A tryptophan in a loop near the C-terminus is the landmark of this site. Beside it lie a helical stretch bearing acidic side chains and a leucine-containing loop from much earlier in the chain. The target is a nuclear transport factor 2 family protein from Actinomycetota, and the binder is a 65-residue minibinder that meets it mainly through two helices.

Target sequence: MSTDQPETIQERNKQIVARYWEALYSHDWDEIASFFTATANYVDTGLGETLGGAHGPDEIVARLYLGLDPVQEHNHVEGRMIAEDHFVVTEHAEEWVFHTGERVVHPFTSVMELTDDGLIQRWWDYSNLPNLTDNAPQWWLEHIAAGWRE

Starting binder sequence: MKFPGIKDEKVEEFMTRLVDQLKKRGVDNEKILKIALRVVKIAYKVQGLPFDEEEVIKLLKEEAQ

Predicted structure:
């Protein structure tokens, strides 16, 4: 986009979300937390709000860390991003490579709502969750179950 | 299977699929029960509901049949 034109709210929001994905796939946990409002709501819709929800940056990071820290490679497969008003939708995928040899490419759609100040207030992921859980190694499934916040 | 008091159908859906997947992997029934029980316990905790371990074990064993 031209740097000589006023940035639209949609352009600003897409840039913020693009930087968020860079932070996420770099596993920069402090930077990841900084993108969220104090009351931000994350949901993995494959698990639903009960098992798949997190509230606020600390819970969101803890959830992301639990699932992602033991993964050998976590690669972003960039896709399309659209924005309207304060909503940003990213249609993308990720590649998970486990040290035990499993490899999963997981398509998903992320729907985010940003505040006027450019913080993420809501982030819901839509995917076919069995694509990940059916192909992930047994030790990872046990790790998630054991470390799920108590 | 329905877990008493849990009003999120995604819990039932996920638990059914998890048990089926673990069976397909050849995980023994005792380990499946341990894994499933821990996940259901979390669901009750998140919903702020009392957790009756013996009742949930009964429900999980019935589903495994």
């Amino acid at each position: 986009m031209s740097t000589d034109q006023p940035e639209t709210i949609q352009e600003r929001n897409k840039q913020i979300v693009a930087r968020y994905w860079e932070a996420l796939y770099s596993h920069d946990w402090d930077e990841i937390a900084s993108f969220f409002t104090a009351t931000a709501n994350y949901v993995d819709t494959g698990l639903g709000e009960t098992l798949g929800g997190a509230h606020g940056p600390d819970e969101i990071v803890a959830r992301l860390y639990l699932g992602l820290d033991p993964v050998q490679e976590h690669n972003h497969v960039e896709g399309r991003m659209i924005a309207e008003d304060h909503f940003v939708v990213t249609e993308h995928a990720e590649e998970w490579v486990f040290h035990t040899g499993e490899r999963v490419v997981h398509p998903f759609t992320s729907v985010m709502e940003l505040t006027d100040d450019g913080l993420i207030q809501r982030w819901w992921d839509y995917s076919n969750l069995p694509n990940l859980t059916d192909n992930a190694p047994q030790w990872w499934l046990e790790h998630i179950a054991a470390g799920w916040r108590e | 299977m329905k877990f008493p008091g849990i009003k999120d159908e995604k819990v039932e859906e996920f638990m059914t699929r998890l048990v089926d997947q673990l069976k397909k992997r050849g995980v023994d029934n005792e380990k499946i029960l341990k894994i499933a029980l821990r996940v259901v316990k979390i669901a009750y905790k998140v919903q702020g509901l009392p957790f009756d371990e013996e009742e949930v074990i009964k429900l999980l064993k019935e589903e495994a049949q």

Nothing here comes from the bench: all structures and all effects on binding are computed predictions.

At the start, the binder's first helix lays Lys10, Val11 and Phe14 against the target loop spanning Leu47 to Leu51, while its Arg17, Gln21 and Arg25 gather around target Asp134. The second helix runs from target Glu142 past the landmark Trp148 to Thr50. Each round edits the working design, meaning the best design so far, and is judged against it.

Round 1 combines K10V, F14I, K31M and I35G, and predicted affinity is far lower. On the first helix, binder Lys10 and Phe14 cover target Leu47; on the second, Lys31 and Ile35 meet target Glu142. The variant cannot be placed reliably, so its contacts are unknown. Methionine cannot keep the lysine's salt bridge and glycine tends to destabilize helices, but no single edit can be blamed.

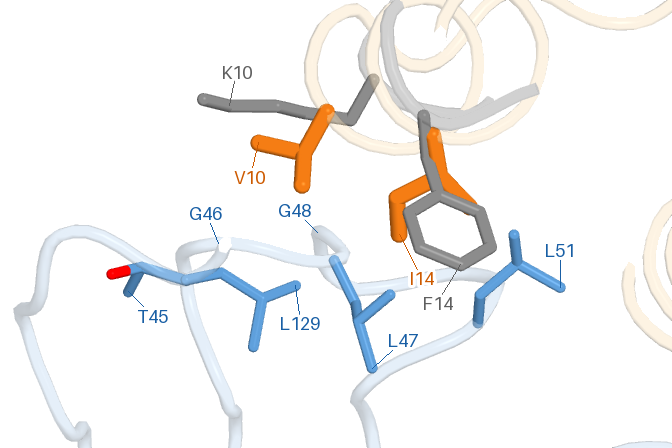
F14I and K10V, overlaid on the earlier pose near target Leu47 and Leu129, with old side chains gray, new ones orange and target residues blue. Here and below, any dashes link polar atoms that lie close in one sampled model; the description keeps to bonds found in a majority of the models.

In round 2, R17K, R25K, V39R and A43L give a design far inferior by the score. Beforehand, binder Arg17 pairs with target Asp134, Arg25 hydrogen-bonds to the nearby target backbone, and Ala43 grazes target Thr50 and Leu51. No dependable pose emerges afterward. One suspect is the charge replacing binder Val39, which sits among the nonpolar target residues Leu51, Ala145 and Trp148.

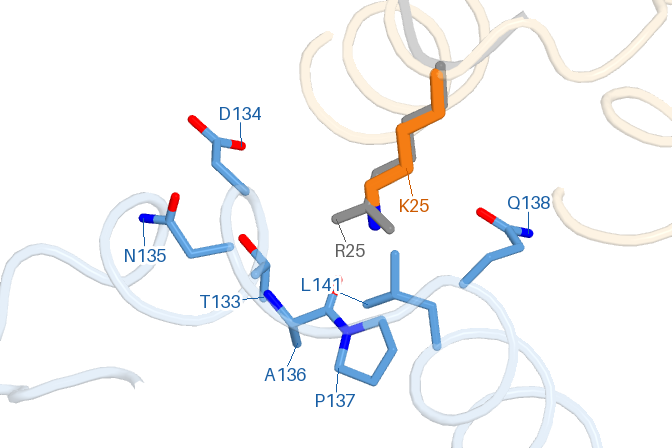
R25K, overlaid on the earlier pose beside target Thr133, Asp134 and Ala136.

Round 3 makes the single edit R17I, and the modelled interface improves. Arginine at this first-helix position rests on target Pro130 and forms a salt bridge with Asp134. Isoleucine keeps only the proline contact, which suggests that a compact hydrophobic group is worth more here than the ion pair. Exposed salt bridges often contribute little, because water already solvates both charges well. R17I is carried forward.

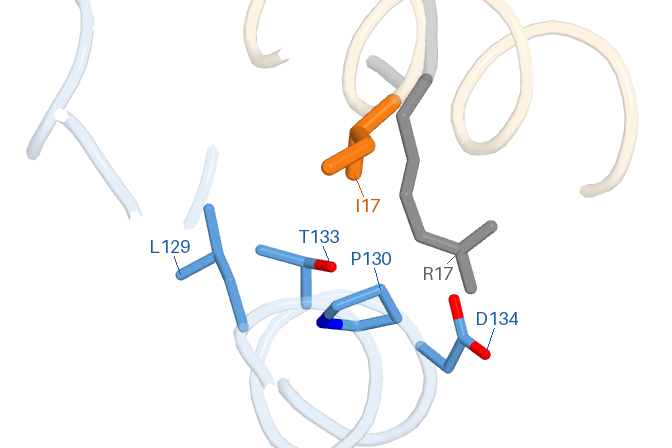
R17I with target Leu129, Pro130, Thr133 and Asp134.

With K10D, A43M, K45Y and V46H in round 4, the modelled interface deteriorates sharply. In the working design, binder Lys10 lies on target Leu47 and Gly48 and binder Val46 on target Thr50, while the other edited residues make only glancing contact. The variant's placement is uncertain. Charge reversal on the first helix or added bulk on the second could be responsible.

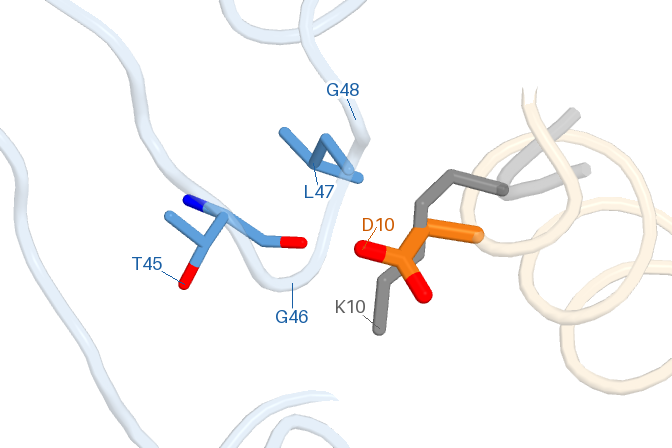
K10D beside the target loop from Thr45 to Gly48.

Round 5 pairs R38Y with V39F, and predicted affinity is much lower. These second-helix neighbours originally touch the target at Ala146 and at Leu51 and Ala145, respectively. Adjacent aromatic rings may be too large for so close an approach, although there is no trustworthy pose in which to check for a clash.

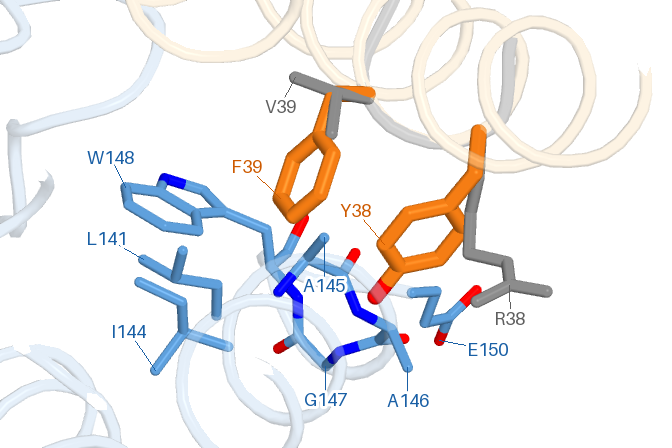
R38Y and V39F, overlaid on the earlier pose near target Ala145, Ala146 and Trp148.

A43S, the only edit of round 6, is far inferior by the score. Both alanine and serine merely brush target Thr50 and Leu51, and binder Arg38 and Val39 even gain contacts with target Trp148, so the contacts do not explain the loss. Serine's weaker helix propensity, or a hydroxyl left without a partner, might.

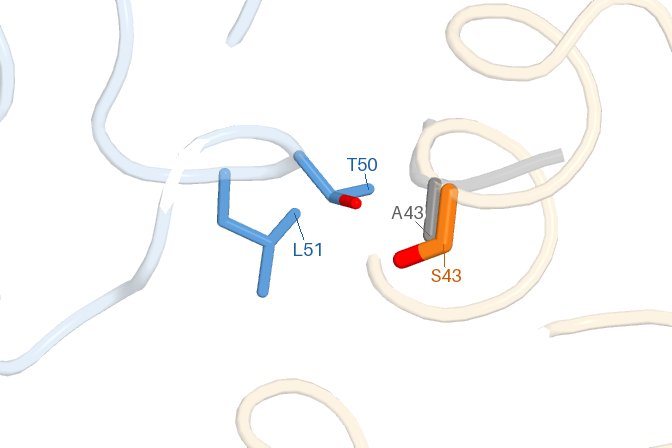
A43S next to target Thr50 and Leu51.

Round 7 introduces Q21S, and predicted affinity is higher. In the working design, this first-helix glutamine simply leans on target Thr133 and Asp134. Serine keeps that packing and hydrogen-bonds to both, probably because its short side chain holds a hydroxyl at a suitable distance. Elsewhere, binder Lys24 gains a salt bridge with target Asp134, and binder Lys10 a hydrogen bond to the backbone of target Thr45. Q21S joins the working design.

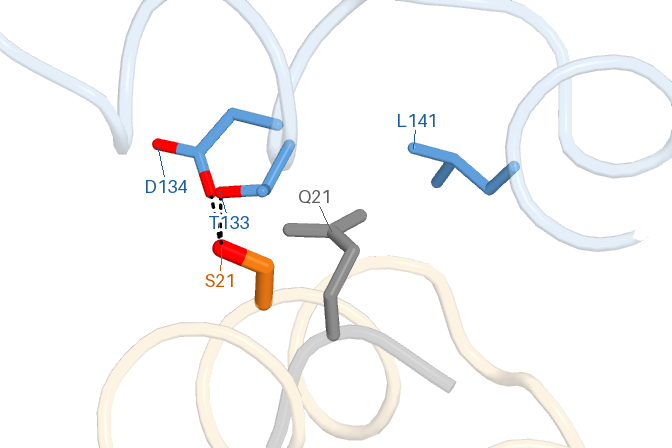
Q21S with target Thr133, Asp134 and Leu141.

Round 8 brings L22R, K31D, I35K and A43I, and the modelled interface deteriorates badly. Binder Leu22 and Ala43 start out beside target Leu141 and Leu51, respectively, while binder Lys31 and Ile35 engage target Glu142. The variant has no well-defined position. Plausible costs include an aspartate facing a glutamate where a salt bridge stood, and charges replacing hydrophobic side chains.

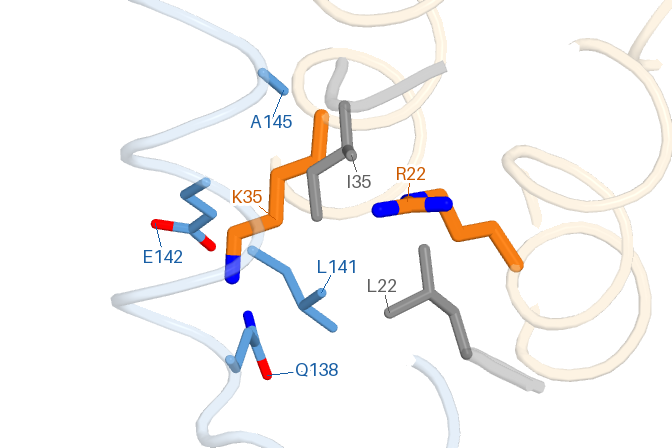
L22R and I35K, overlaid on the earlier pose near target Leu141 and Glu142.

After K10I, V11F, S21A and R25K in round 9, predicted affinity is far lower. Binder Ala21 cannot hydrogen-bond to target Thr133 and Asp134 as serine does, and Ile10 loses the bond to the target's Thr45 backbone. Binder Phe11 keeps valine's partners, though binder Val39 slips off target Leu51. Binder Lys25 preserves arginine's backbone bonds. The lost polar contacts are a reasonable, unproven explanation.

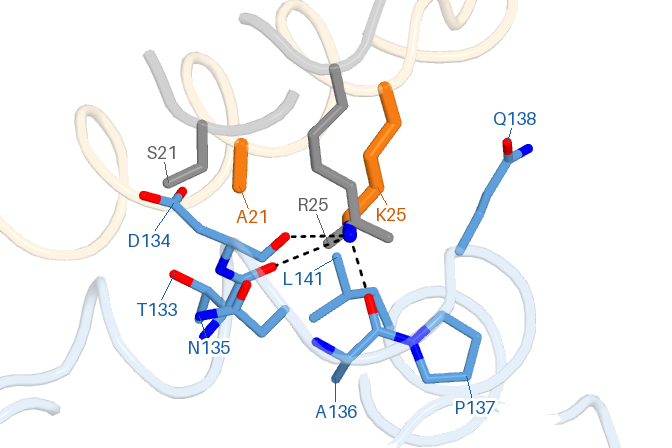
R25K and S21A with target Thr133, Asp134, Gln138 and Leu141.

Round 10 tests L22V alone, and the result is greatly inferior by the score. Binder Leu22 only skims target Leu141, and the variant cannot be positioned with confidence. So light a contact hardly explains so large a loss. The leucine may instead support the binder's own fold, which a shorter, beta-branched residue could disturb.

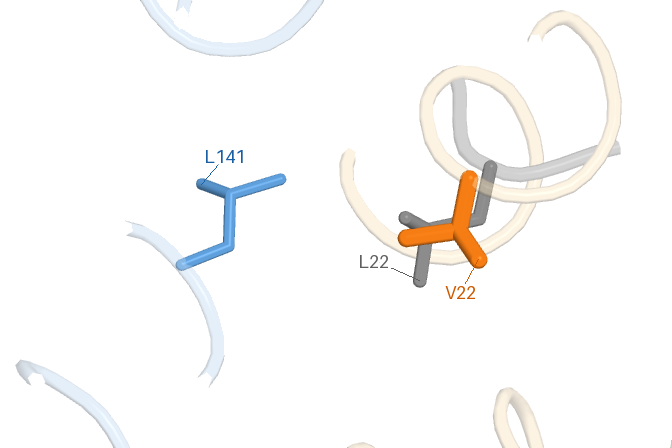
L22V near target Leu141.

V46T in round 11 leaves predicted affinity about the same. Valine, late in the second helix, touches target Thr50 and Arg149, whereas the similarly shaped threonine touches only Thr50. The position apparently tolerates some polarity, but the edit is not kept.

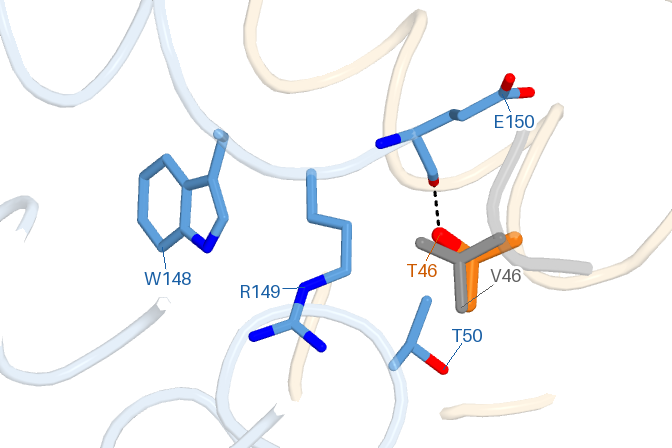
V46T with target Thr50, Trp148, Arg149 and Glu150.

Round 12 combines R25K and V46K, and the design is superior by the score. Binder Lys25 retains hydrogen bonds to the backbone of target Thr133, Asp134 and Ala136, while its packing shifts from Asp134 to Gln138 and Leu141. Binder Lys46 stays on target Thr50 and bonds to the backbone of Arg149. Lysine plausibly suits both places because its carbon chain can pack while its amine reaches carbonyl oxygens. The credit cannot be divided, and both edits are carried forward.

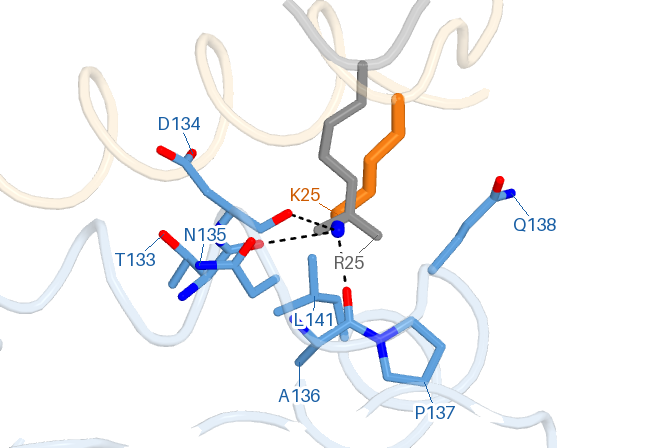
R25K among target Thr133, Asp134, Ala136, Gln138 and Leu141.

In round 13, K10H, I17R, K25N and K46N make the modelled interface deteriorate severely. Binder Asn25, probably too short, loses the backbone bonds and the contact with target Leu141. Binder Arg17 reverses an earlier gain, and Asn46 bonds to the backbone of target Thr50 instead of Arg149. Binder His10 keeps lysine's contacts, making it the least obvious suspect.

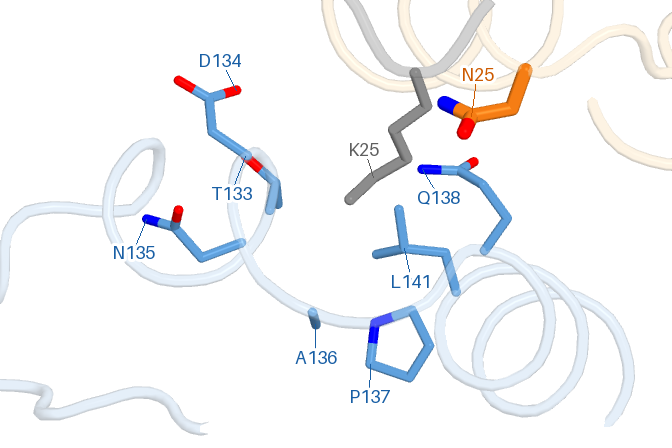
K25N beside target Thr133 through Gln138 and Leu141.

Round 14 applies I17W and R38M, and predicted affinity is much lower. Binder Trp17 stays on target Pro130 but trades Thr133 for Leu129. Binder Arg38 by now bonds to the backbone of target Ala145, Ala146 and Trp148 and pairs with Glu150; methionine only rests against the alanines. Bulk at one position or lost charge at the other could be the cause, and this pair cannot distinguish them.

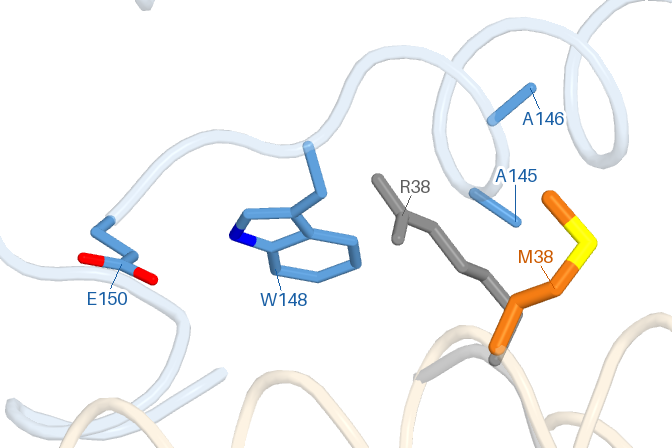
R38M with target Ala145, Ala146, Trp148 and Glu150.

E12D, in round 15, is about level by the score. Neither acid at this first-helix position makes lasting contact with the target, and the charge is conserved, which fits a neutral result. The working design is unchanged.

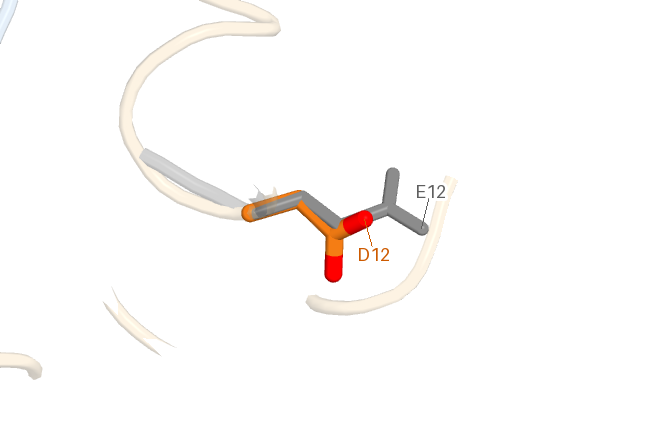
E12D, with no target residue close enough to be drawn.

Round 16 groups E12D, I42V, K46R and L49A, and the modelled interface improves. Binder Val42 keeps isoleucine's contacts with target Leu51, Trp148 and Glu150, while binder positions 12 and 49 have no persistent target partner before or after. Binder Arg46 retains the bond to the target's Arg149 backbone and adds bonds to the backbone of Thr50, Leu51 and Gly53. Its broad guanidinium group, bridging both target loops, is the likeliest source of the gain, though it is not tested alone. All four edits are kept.

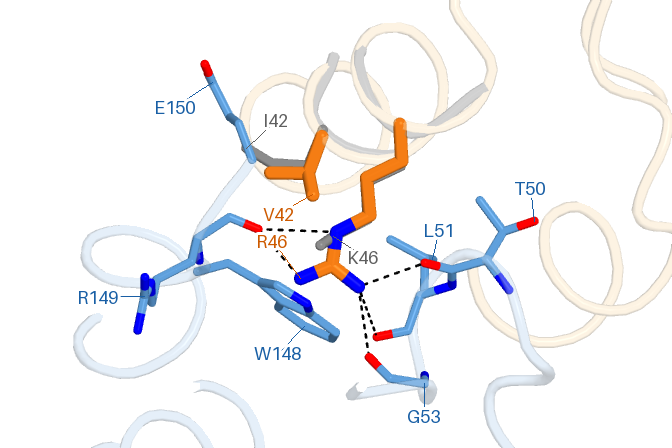
K46R and I42V with target Thr50, Leu51, Gly53, Trp148 and Arg149.

Round 17 makes R38K, and predicted affinity is essentially unchanged. Lysine still lies against target Ala145 but gives up arginine's backbone hydrogen bonds and its salt bridge with Glu150. Those interactions therefore seem to count for less than their appearance suggests, and their loss alone is unlikely to explain round 14. Binder Arg38 stays.

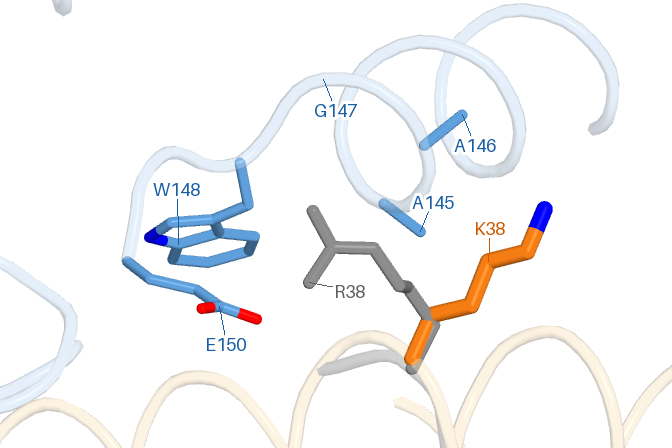
R38K near target Ala145, Ala146, Trp148 and Glu150.

The best design is that of round 16, far superior to the start by the score and with a confidently predicted interface. It carries E12D, R17I, Q21S, R25K, I42V, V46R and L49A.

Final binder sequence: MKFPGIKDEKVDEFMTILVDSLKKKGVDNEKILKIALRVVKVAYKRQGAPFDEEEVIKLLKEEAQ

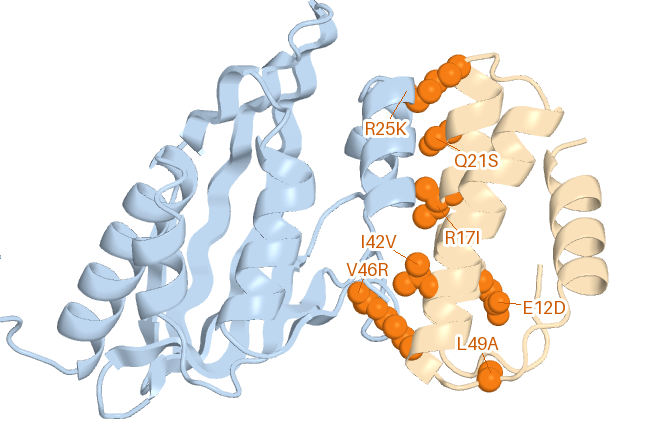
The whole final complex, with the target pale blue, the binder pale orange and side chains that differ from the start as orange spheres.

For this target, the predictions favor a hydrophobic centre of modest bulk. Binder Val11, Phe14, Val39, Val42 and Ala43 cover the patch formed by target Leu47, Leu51 and Trp148, while binder Leu18 and Leu22 meet target Leu141. Single edits give the firmest lessons: isoleucine over arginine at binder position 17, against target Pro130; a small hydrogen-bonding serine at 21, facing target Thr133 and Asp134; leucine over valine at 22; and alanine over serine at 43.

Around that centre, the predictions favor long, positive side chains that reach the target's backbone, notably binder Lys25 and Arg46, though this evidence comes from combined edits. Binder Lys24, Lys31 and Lys45 complement target Asp134, Glu142 and Glu150, and binder position 38 accepts either arginine or lysine. More tentatively, since these changes appear only in groups, the predictions argue against acids at binder positions 10 and 31, charges at 22, 35 and 39, a short side chain at 25, and extra bulk at 17, 39 and 43.